Researcher: The target is Ribonuclease P protein component 4, from Archaea, possibly one domain of it: MNQRKKYAQRIARERIKILFSLAQERALEGDEELARRYVEHMVNLSKKYNVRIPRDMKRMYCKKCHTFLLPGKTAQVRLKKGKVVIKCLRCGAYKRYVYRK
Researcher: The starting antibody Fv, HC then LC, each chain numbered sequentially as shown: VH: QVHLVQSGSELKKPGASVKVSCKASGYSISNLEIKWVRQAPGQGLEWMGWIERLLDEPAYAQGFTGRFVFSLDTSVDTAFLEISSLKTEDTGIYYCATLVYGPFDPRTGLPRISSVWGRGTLVTVSS VL: QSVLTQPPSASGTPGQSVNISCSGSSSNSGNFVVYWYQQLPGTAPKLLIYRNNERESGVPDRFSGSKSDTSASLAISGLRSEDEADYYCATRDPSLKVDLFGGGTKLTVL

A model of the two together, with the target as the first chain:
Amino acid sequence: MNQRKKYAQRIARERIKILFSLAQERALEGDEELARRYVEHMVNLSKKYNVRIPRDMKRMYCKKCHTFLLPGKTAQVRLKKGKVVIKCLRCGAYKRYVYRK
Amino acid sequence: QVHLVQSGSELKKPGASVKVSCKASGYSISNLEIKWVRQAPGQGLEWMGWIERLLDEPAYAQGFTGRFVFSLDTSVDTAFLEISSLKTEDTGIYYCATLVYGPFDPRTGLPRISSVWGRGTLVTVSS
Amino acid sequence: QSVLTQPPSASGTPGQSVNISCSGSSSNSGNFVVYWYQQLPGTAPKLLIYRNNERESGVPDRFSGSKSDTSASLAISGLRSEDEADYYCATRDPSLKVDLFGGGTKLTVL
């Protein structure tokens, strides 16, 4: 019981890493819609298997519209009062996090 | 560490079929994007295609849409390339390969990439 | 179908530098993403450069990649005899959702 769930979650985590990498490569190639679909799929796996998407990955896509965030292309990045402010240029959503070393 | 172990060389007559295997170790093959590459004698590399993971469907390069079939058997962590109705121009080395995504590189904020290649399977088609 | 064009051969002497070009008919503004592979005689290819200019682990820093909108270049400085190999650029064809290789460049070190 617990071993089957842990095994499925481990597979889902590895699949999420692959989907993130593919989304990133598609975004770098300018295929924004396919990149968004890879992000959507990895979010769906996260929900289905109740596994956390790493914070470094979450920062790279828009939670509202699933656009893969590339500074200067799909996202605008600003530094304000020790915070990083990211605007998704596709839906206008903002995300903010504290800058730290 | 990921390894890809390919099946041994094959000698076939025109019109026969061949099935090349590519066994993964170090990862489950369900987490690998296996790509197939052909190299005819004395020629360059030809990208044949892969199983596209968003749709879980094969994607074939032009020229490989007919007699070539990619498949996976996750129960034995093995990818397969099947070639039917073999022709003499199918003679060559067939590679399986994958990209492995490592930890984020702090300089770029992107995953590091490495590649893993099988050693190749020589298929000789001769009457 | 898109084509990646490489010179069929290149040469240099030990210690010199050489550039191997790769130009694509499928260029899009800012979207040309290139990988470089080395194939030593009798061996499988191996990745040298990914994402235009990133080296795989263990690749010496005398190998470097660069690109413009429509072309890419692999630079090899401080040539050594062991660099004699075939070199391939590769990219993804977004219209076909598959990768493609250039025709390859045979590097001779004289």
Modeller: Every structure here is computed, and every verdict on binding comes from a prediction model's own rating of the interface, not from a lab measurement.

Researcher: Trial 1 is N31G in the first CDR loop of the LC. What does the asparagine do before the change?

Modeller: LC N31 lies against the target's E29 and G30 and hydrogen-bonds to its K73. Removing that side chain is predicted to leave binding about where it was, so the starting design remains the template. G31 only grazes the target's L28 and E29, while HC E33 picks up a contact with the target's L22. The polar contacts of N31 seem to be worth little here, perhaps because they sit at the rim.

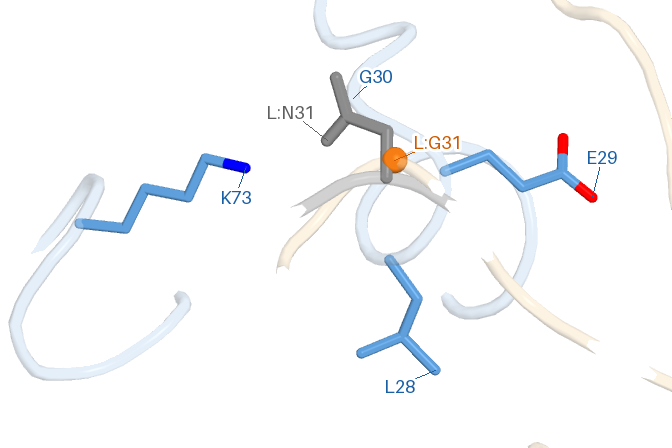
Close-up of LC N31G, with the old side chain gray, the new one orange and target residues L28, E29, G30 and K73 in blue. The close-ups each come from a single predicted structure, whose polar contacts are dashed; only those that persist from model to model count as bonds in the text.

Researcher: Trial 2 makes two changes: I113G in the third CDR loop of the HC and R51K in the second CDR loop of the LC. What is at stake?

Modeller: Both residues face the target's E25. HC I113 just brushes it, and LC R51 forms a salt bridge with it. The pair is much less likely to bind, by the model, and the template stays. The new residues can't be placed reliably against the target, so there are no contacts to interpret. Lysine keeps the positive charge, which makes the size of the loss hard to pin on charge alone, and the trial can't say which change is responsible.

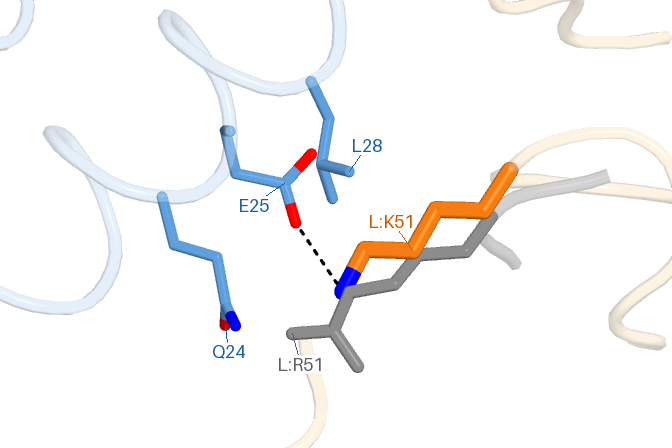
Close-up of LC R51K, with target residues Q24, E25 and L28.

Researcher: Trial 3 is R92Y in the third CDR loop of the LC. An arginine near acidic residues sounds useful; what does it touch?

Modeller: LC R92 forms a salt bridge with the target's E29 and lies along E29 and R26, but its positive charge also sits close to that of R26. The change to tyrosine is predicted to boost binding by a wide margin, and it becomes part of the template. Y92 rests against the target's R26, E29 and D31 and hydrogen-bonds to D31. LC Y35 now hydrogen-bonds to E29 as well. A likely reason is that a neutral aromatic ring can lie beside R26 without repelling it, while the hydroxyl still serves an acidic neighbour.

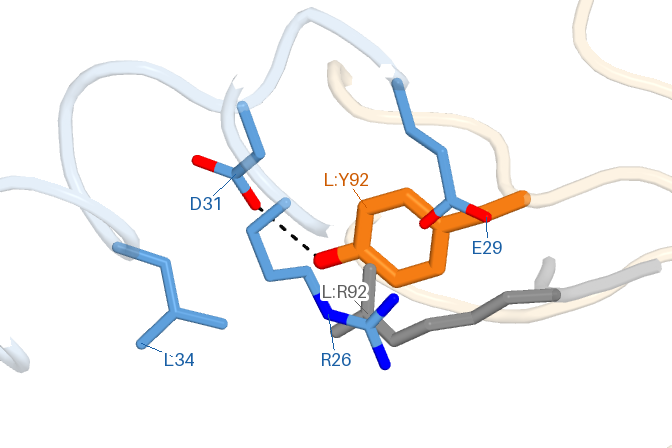
Close-up of LC R92Y, with target residues R26, E29, D31 and L34.

Researcher: Trial 4 goes to the third CDR loop of the HC, with P111S. Does the proline matter?

Modeller: It has only light contact with the target's S21 and Q24. The serine version is predicted to bind more tightly, a plain gain, and the change is carried forward. S111 itself touches the same two residues just as lightly; the differences are elsewhere. HC F104 now lies against the target's D56 and M57, and HC P106 against D56, while HC L110 loses its hold on Q24 and L28, and LC Y35 its hydrogen bond to E25. Serine lacks proline's rigid ring, so the loop may settle differently, but that is a guess.

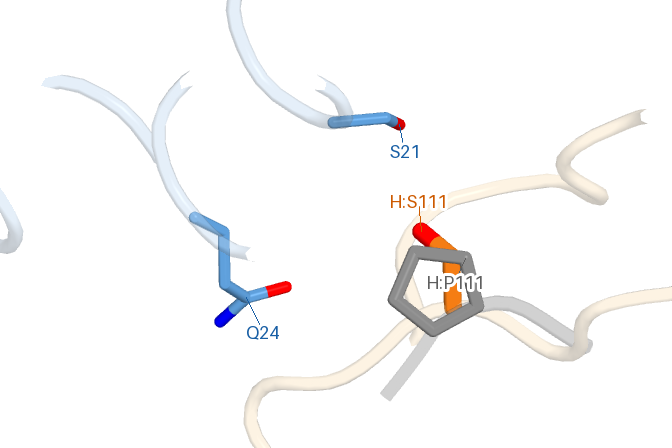
Close-up of HC P111S, with target residues S21 and Q24.

Researcher: Trial 5 returns to HC position 113 with a milder change, I113V. What does the isoleucine do in the current template?

Modeller: It rests against the target's E25. With valine, predicted binding is essentially unchanged, so the template keeps I113. The shorter V113 has no lasting contact with the target. A greasy side chain beside a charged glutamate probably contributes little, which would explain why losing the contact costs nothing visible.

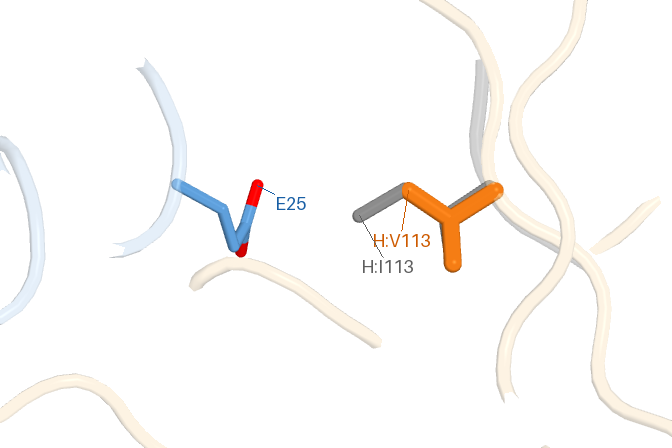
Close-up of HC I113V, with target residue E25.

Researcher: Trial 6 reverses a charge: E57K in the second CDR loop of the HC. Which target residue does E57 face?

Modeller: R37, with which it forms a salt bridge. Putting a lysine there looks risky, yet the model expects no real difference, and the template stands. K57 makes no lasting contact of its own. Elsewhere, HC N31 gains a hydrogen bond to the target's R15, and HC E52 a contact with L34. Those gains may offset the lost salt bridge.

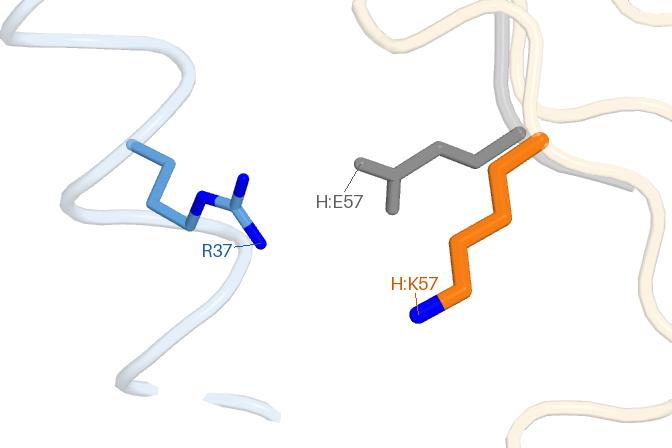
Close-up of HC E57K, with target residue R37.

Researcher: Trial 7 is Y92F in the LC, which removes only the hydroxyl from the tyrosine. What is that tyrosine holding?

Modeller: The ring lies against the target's R26, E29 and D31, and there is a hydrogen bond to D31. The change is predicted to diminish binding, clearly though not drastically, and Y92 stays in the template. F92 keeps only its contact with E29, and LC P94 lets go of the target's G30. Phenylalanine can't make the hydrogen bond to D31, so the hydroxyl appears to matter as well as the ring.

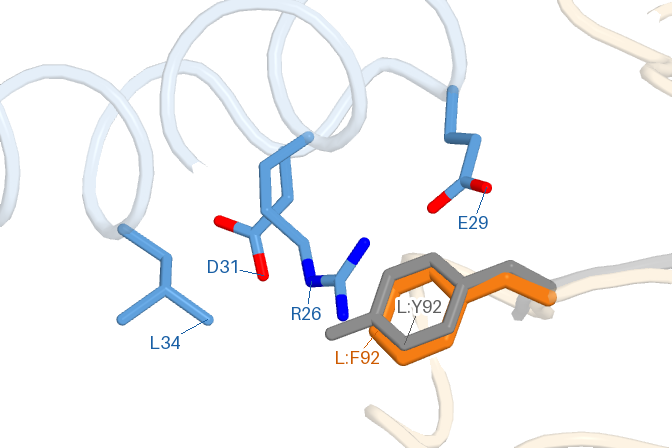
Close-up of LC Y92F, with target residues R26, E29, D31 and L34.

Researcher: Trial 8 pairs two changes in the second CDR loop of the HC, R53D and P58T. Do the old residues touch anything?

Modeller: Neither has a lasting contact in the template, although in the starting design R53 sits near the target's R15, positive beside positive. Together the changes are expected to help, a plain gain, and both join the template. D53 forms a salt bridge with R15, while T58 stays clear of the target. The backbone of HC L54 gains a hydrogen bond to H41, and HC E52 gives up its contacts with Y38. Taking a positive charge away from R15 is a plausible reason, but P58T isn't tested alone, so its share is unknown.

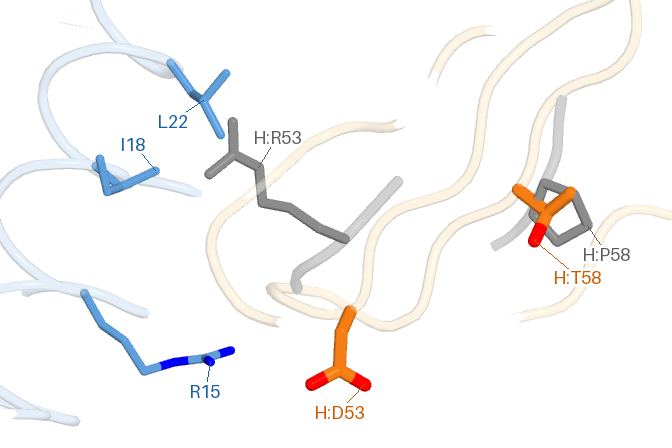
Close-up of HC R53D and P58T, with target residues R15, I18 and L22.

Researcher: Trial 9 puts a larger side chain in the first CDR loop of the HC: N31Y. What does this asparagine reach?

Modeller: It skims the target's E14, R15 and I18. Tyrosine brings no predicted change in binding, and the template keeps N31. Y31 does lie more firmly against E14 and R15, but the added contact doesn't register. The extra ring may simply cover charged side chains that are just as comfortable in water.

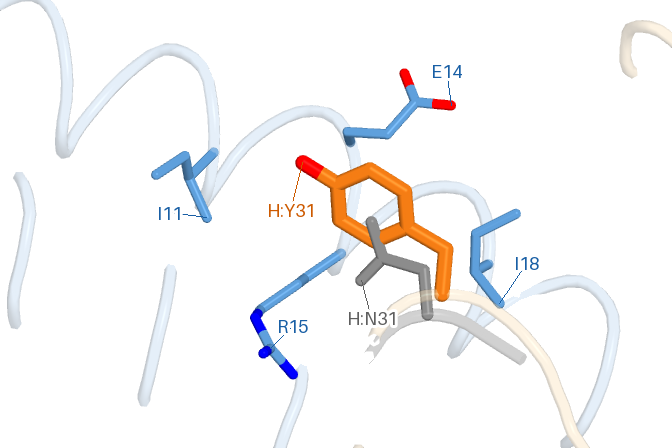
Close-up of HC N31Y, with target residues I11, E14, R15 and I18.

Researcher: Trial 10 is a bigger jump in size, G30W in the first CDR loop of the LC. Is there anything nearby for a tryptophan to use?

Modeller: G30 makes only slight contact with the target's K73. The model sees no meaningful difference with tryptophan, and the glycine stays. W30 finds no lasting contact with the target, so its bulk most likely points into open space, neither helping nor clashing.

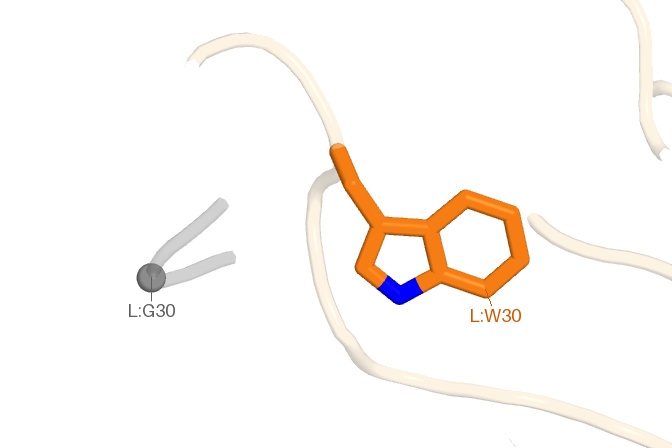
Close-up of LC G30W, the old binder laid onto the new pose, with no target residue close enough to be drawn.

Researcher: Trial 11 changes two neighbours in that same LC loop, V33L and Y35F. What do they contribute?

Modeller: V33 rests against the target's E29, and Y35 hydrogen-bonds to E29. Predicted binding holds steady with both changed, so the template is kept. L33 reaches L28 as well as E29, whereas F35 loses the hydrogen bond and merely skims E25 and E29. HC I113 also drops its contact with E25. A little more greasy contact may balance a lost polar one, but with the two made together that can't be checked.

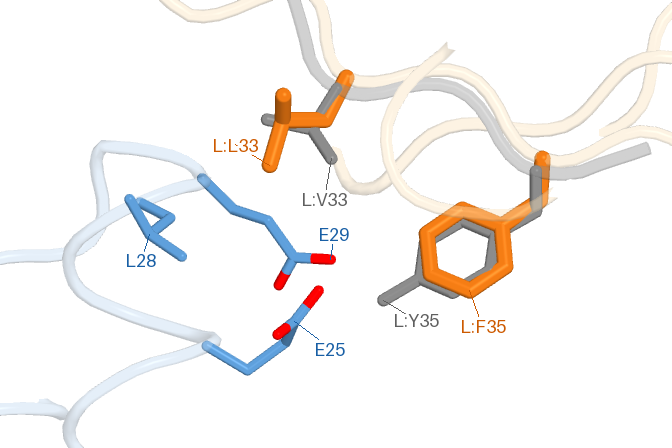
Close-up of LC V33L and Y35F, with target residues E25, L28 and E29.

Researcher: Trial 12 is Y27L in the first CDR loop of the HC. What is the tyrosine's role?

Modeller: It lies against the target's E14 and hydrogen-bonds to it. Leucine is predicted to bind about as well, no better, and Y27 remains. L27 only grazes E14 and, having no polar group, can't replace the hydrogen bond. That bond seems to add little to the prediction.

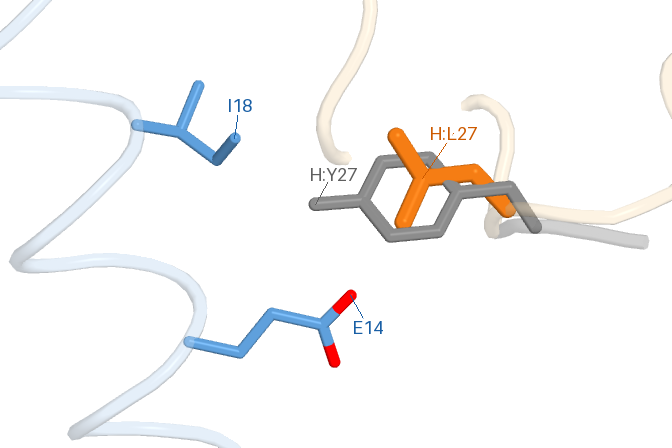
Close-up of HC Y27L, with target residues E14 and I18.

Researcher: Trial 13 combines L54R in the second CDR loop of the HC with N31S in the LC. What do these two hold?

Modeller: HC L54 rests against the target's R15 and L19, and its backbone hydrogen-bonds to H41. LC N31 touches E29 and G30 and hydrogen-bonds to K73. The double change is expected to hurt badly, and the template is untouched. R54 keeps L19 but loses R15 and the backbone bond to H41; S31 has only glancing contacts, and HC Y27 no longer lies against E14. Swapping a greasy side chain for a positive one near R15 is the likelier culprit, since N31G alone made no difference in the starting design, but L54R isn't tested by itself.

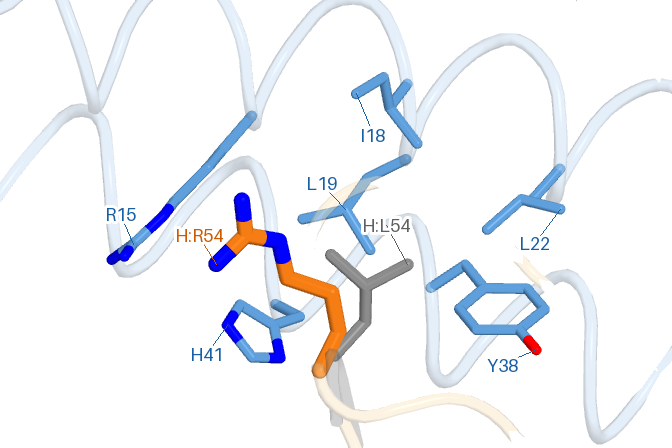
Close-up of HC L54R, with target residues R15, I18, L19, L22, Y38 and H41.

Researcher: Trial 14 also has two changes, S111N in the HC and Y92S in the LC. Where do those residues stand now?

Modeller: HC S111 lightly touches the target's S21 and Q24. LC Y92 has its ring against R26, E29 and D31 and its hydrogen bond to D31. This pair is predicted to bind far more weakly, and neither change is kept. N111 touches what S111 did. S92 contacts and hydrogen-bonds to E29 but loses R26 and D31, and HC F104 comes away from F20, D56 and M57. Serine has a hydroxyl but no ring, which may account for part of the loss; the trial can't divide the blame.

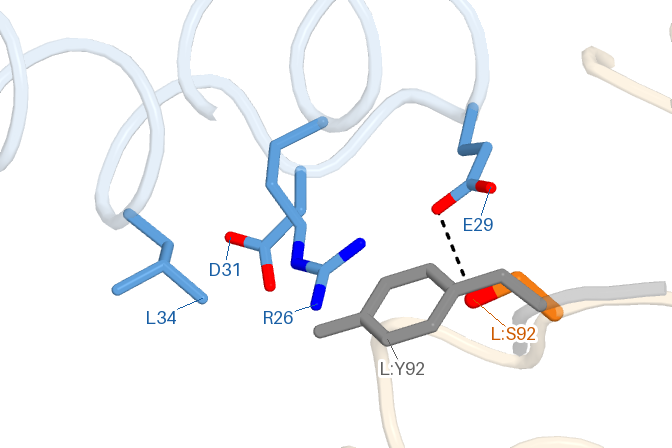
Close-up of LC Y92S, with target residues R26, E29, D31 and L34.

Researcher: Trial 15 changes Y27R and L110M, both in the HC. What would be given up?

Modeller: Y27's contact and hydrogen bond with the target's E14, plus L110's light touch on Q24 and L28. The model rates the result level with the template, which stays in place. R27 just skims E14 and I18, while M110 settles against L28. Methionine is about as greasy as leucine, so a near-even trade there is unsurprising.

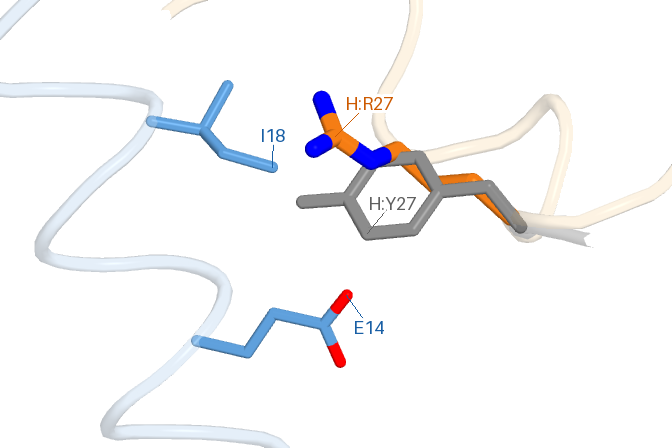
Close-up of HC Y27R, with target residues E14 and I18.

Researcher: Trial 16 takes Y27R alone. An arginine facing E14 should at least have charge in its favour, shouldn't it?

Modeller: On paper, yes, in place of the tyrosine's contact and hydrogen bond. Yet there is no predicted gain or loss, and Y27 stays. R27 again only skims E14 and I18, with no salt bridge formed. Opposite charge helps little if the side chain doesn't settle against its partner.

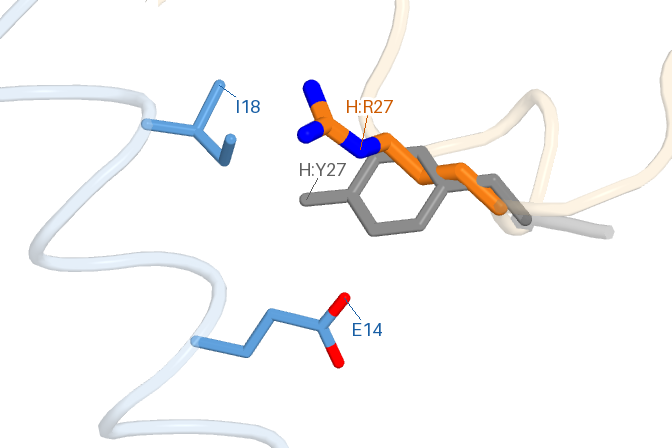
Close-up of HC Y27R on its own, with target residues E14 and I18.

Researcher: Trial 17 tests D53Q in the HC. Is the aspartate still paired with R15?

Modeller: Yes, by a salt bridge. Glutamine is predicted to do just as well, and the template keeps D53. Q53 has no lasting contact with the target. So the salt bridge itself may count for less than the absence of a positive charge beside R15, a feature aspartate and glutamine share.

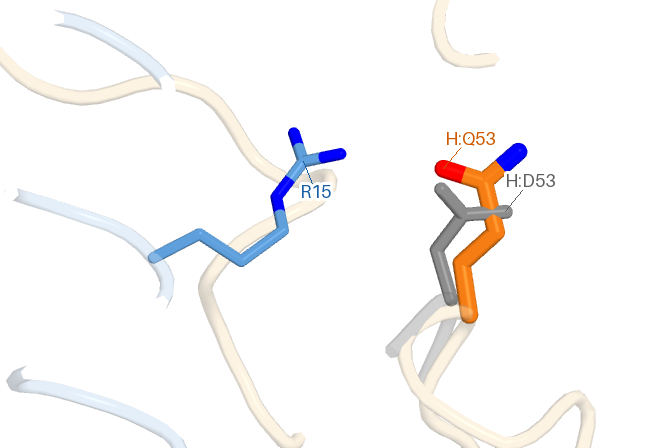
Close-up of HC D53Q, with target residue R15.

Researcher: Trial 18 is Y27T in the HC. Can a small polar residue stand in for the tyrosine at E14?

Modeller: The tyrosine offers both ring contact and a hydrogen bond there. With threonine, binding is predicted to stay level, and the change isn't adopted. T27 keeps a hydrogen bond to E14 without the ring contact, and HC N31 adds another. The site appears to tolerate very different side chains.

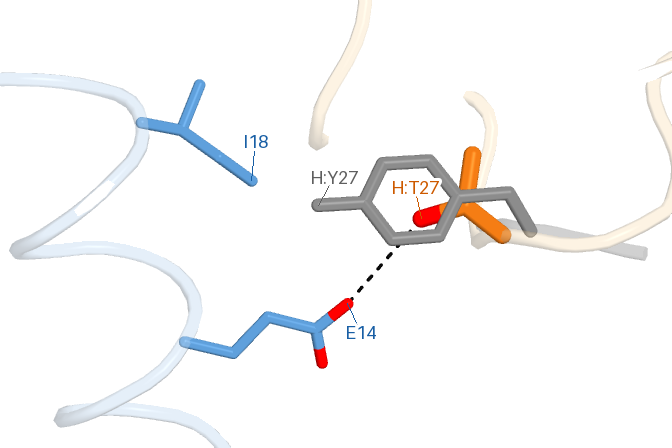
Close-up of HC Y27T, with target residues E14 and I18.

Researcher: Which design finishes as the best?

Modeller: The one from trial 8, which carries LC R92Y and HC P111S, R53D and P58T. It is predicted to bind far more tightly than the starting design.
Modeller: Its sequences, HC then LC: VH: QVHLVQSGSELKKPGASVKVSCKASGYSISNLEIKWVRQAPGQGLEWMGWIEDLLDETAYAQGFTGRFVFSLDTSVDTAFLEISSLKTEDTGIYYCATLVYGPFDPRTGLSRISSVWGRGTLVTVSS VL: QSVLTQPPSASGTPGQSVNISCSGSSSNSGNFVVYWYQQLPGTAPKLLIYRNNERESGVPDRFSGSKSDTSASLAISGLRSEDEADYYCATYDPSLKVDLFGGGTKLTVL

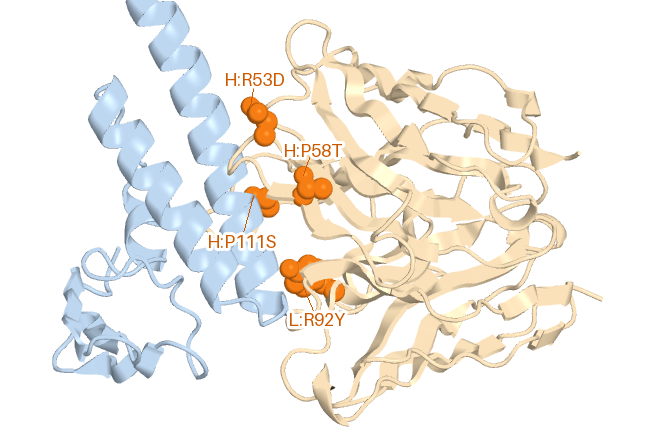
The whole final complex, with the target pale blue, the binder pale orange and the side chains that differ from the start shown as orange spheres.

Researcher: What does this target want from a binder, then?

Modeller: The predictions favor tyrosine at LC 92 most clearly. It needs both its ring, against R26, E29 and D31, and its hydroxyl, for D31: phenylalanine is predicted to be worse, and serine falls far behind, though alongside another change. Arginine is also much poorer there.

Near the target's R15, avoid positive charge. At HC 53, aspartate and glutamine are rated alike, and arginine gave way to aspartate in a paired gain. At HC 54, a greasy leucine against R15 and L19 looks worth keeping, since the trial with arginine fails badly, albeit with a second change.

Researcher: And the rest of the surface?

Modeller: HC F104 fills a greasy patch of F20, M57 and M60, beside D56. It is never changed directly, but its contacts grow in one predicted gain and vanish in one large loss, so a large aromatic there seems sensible. Serine at HC 111 is favored over proline; asparagine remains unresolved. Keep LC R51 against E25, because the one trial replacing it, together with HC I113, does very badly.

Other positions are forgiving. HC 27 accepts leucine, arginine or threonine, and HC N31Y, HC E57K, HC I113V and LC G30W change nothing noticeable. The broader lesson is that added bulk or one more charge pair at the edge earns little by itself. What the predictions reward is a side chain whose shape and polarity both suit its neighbours.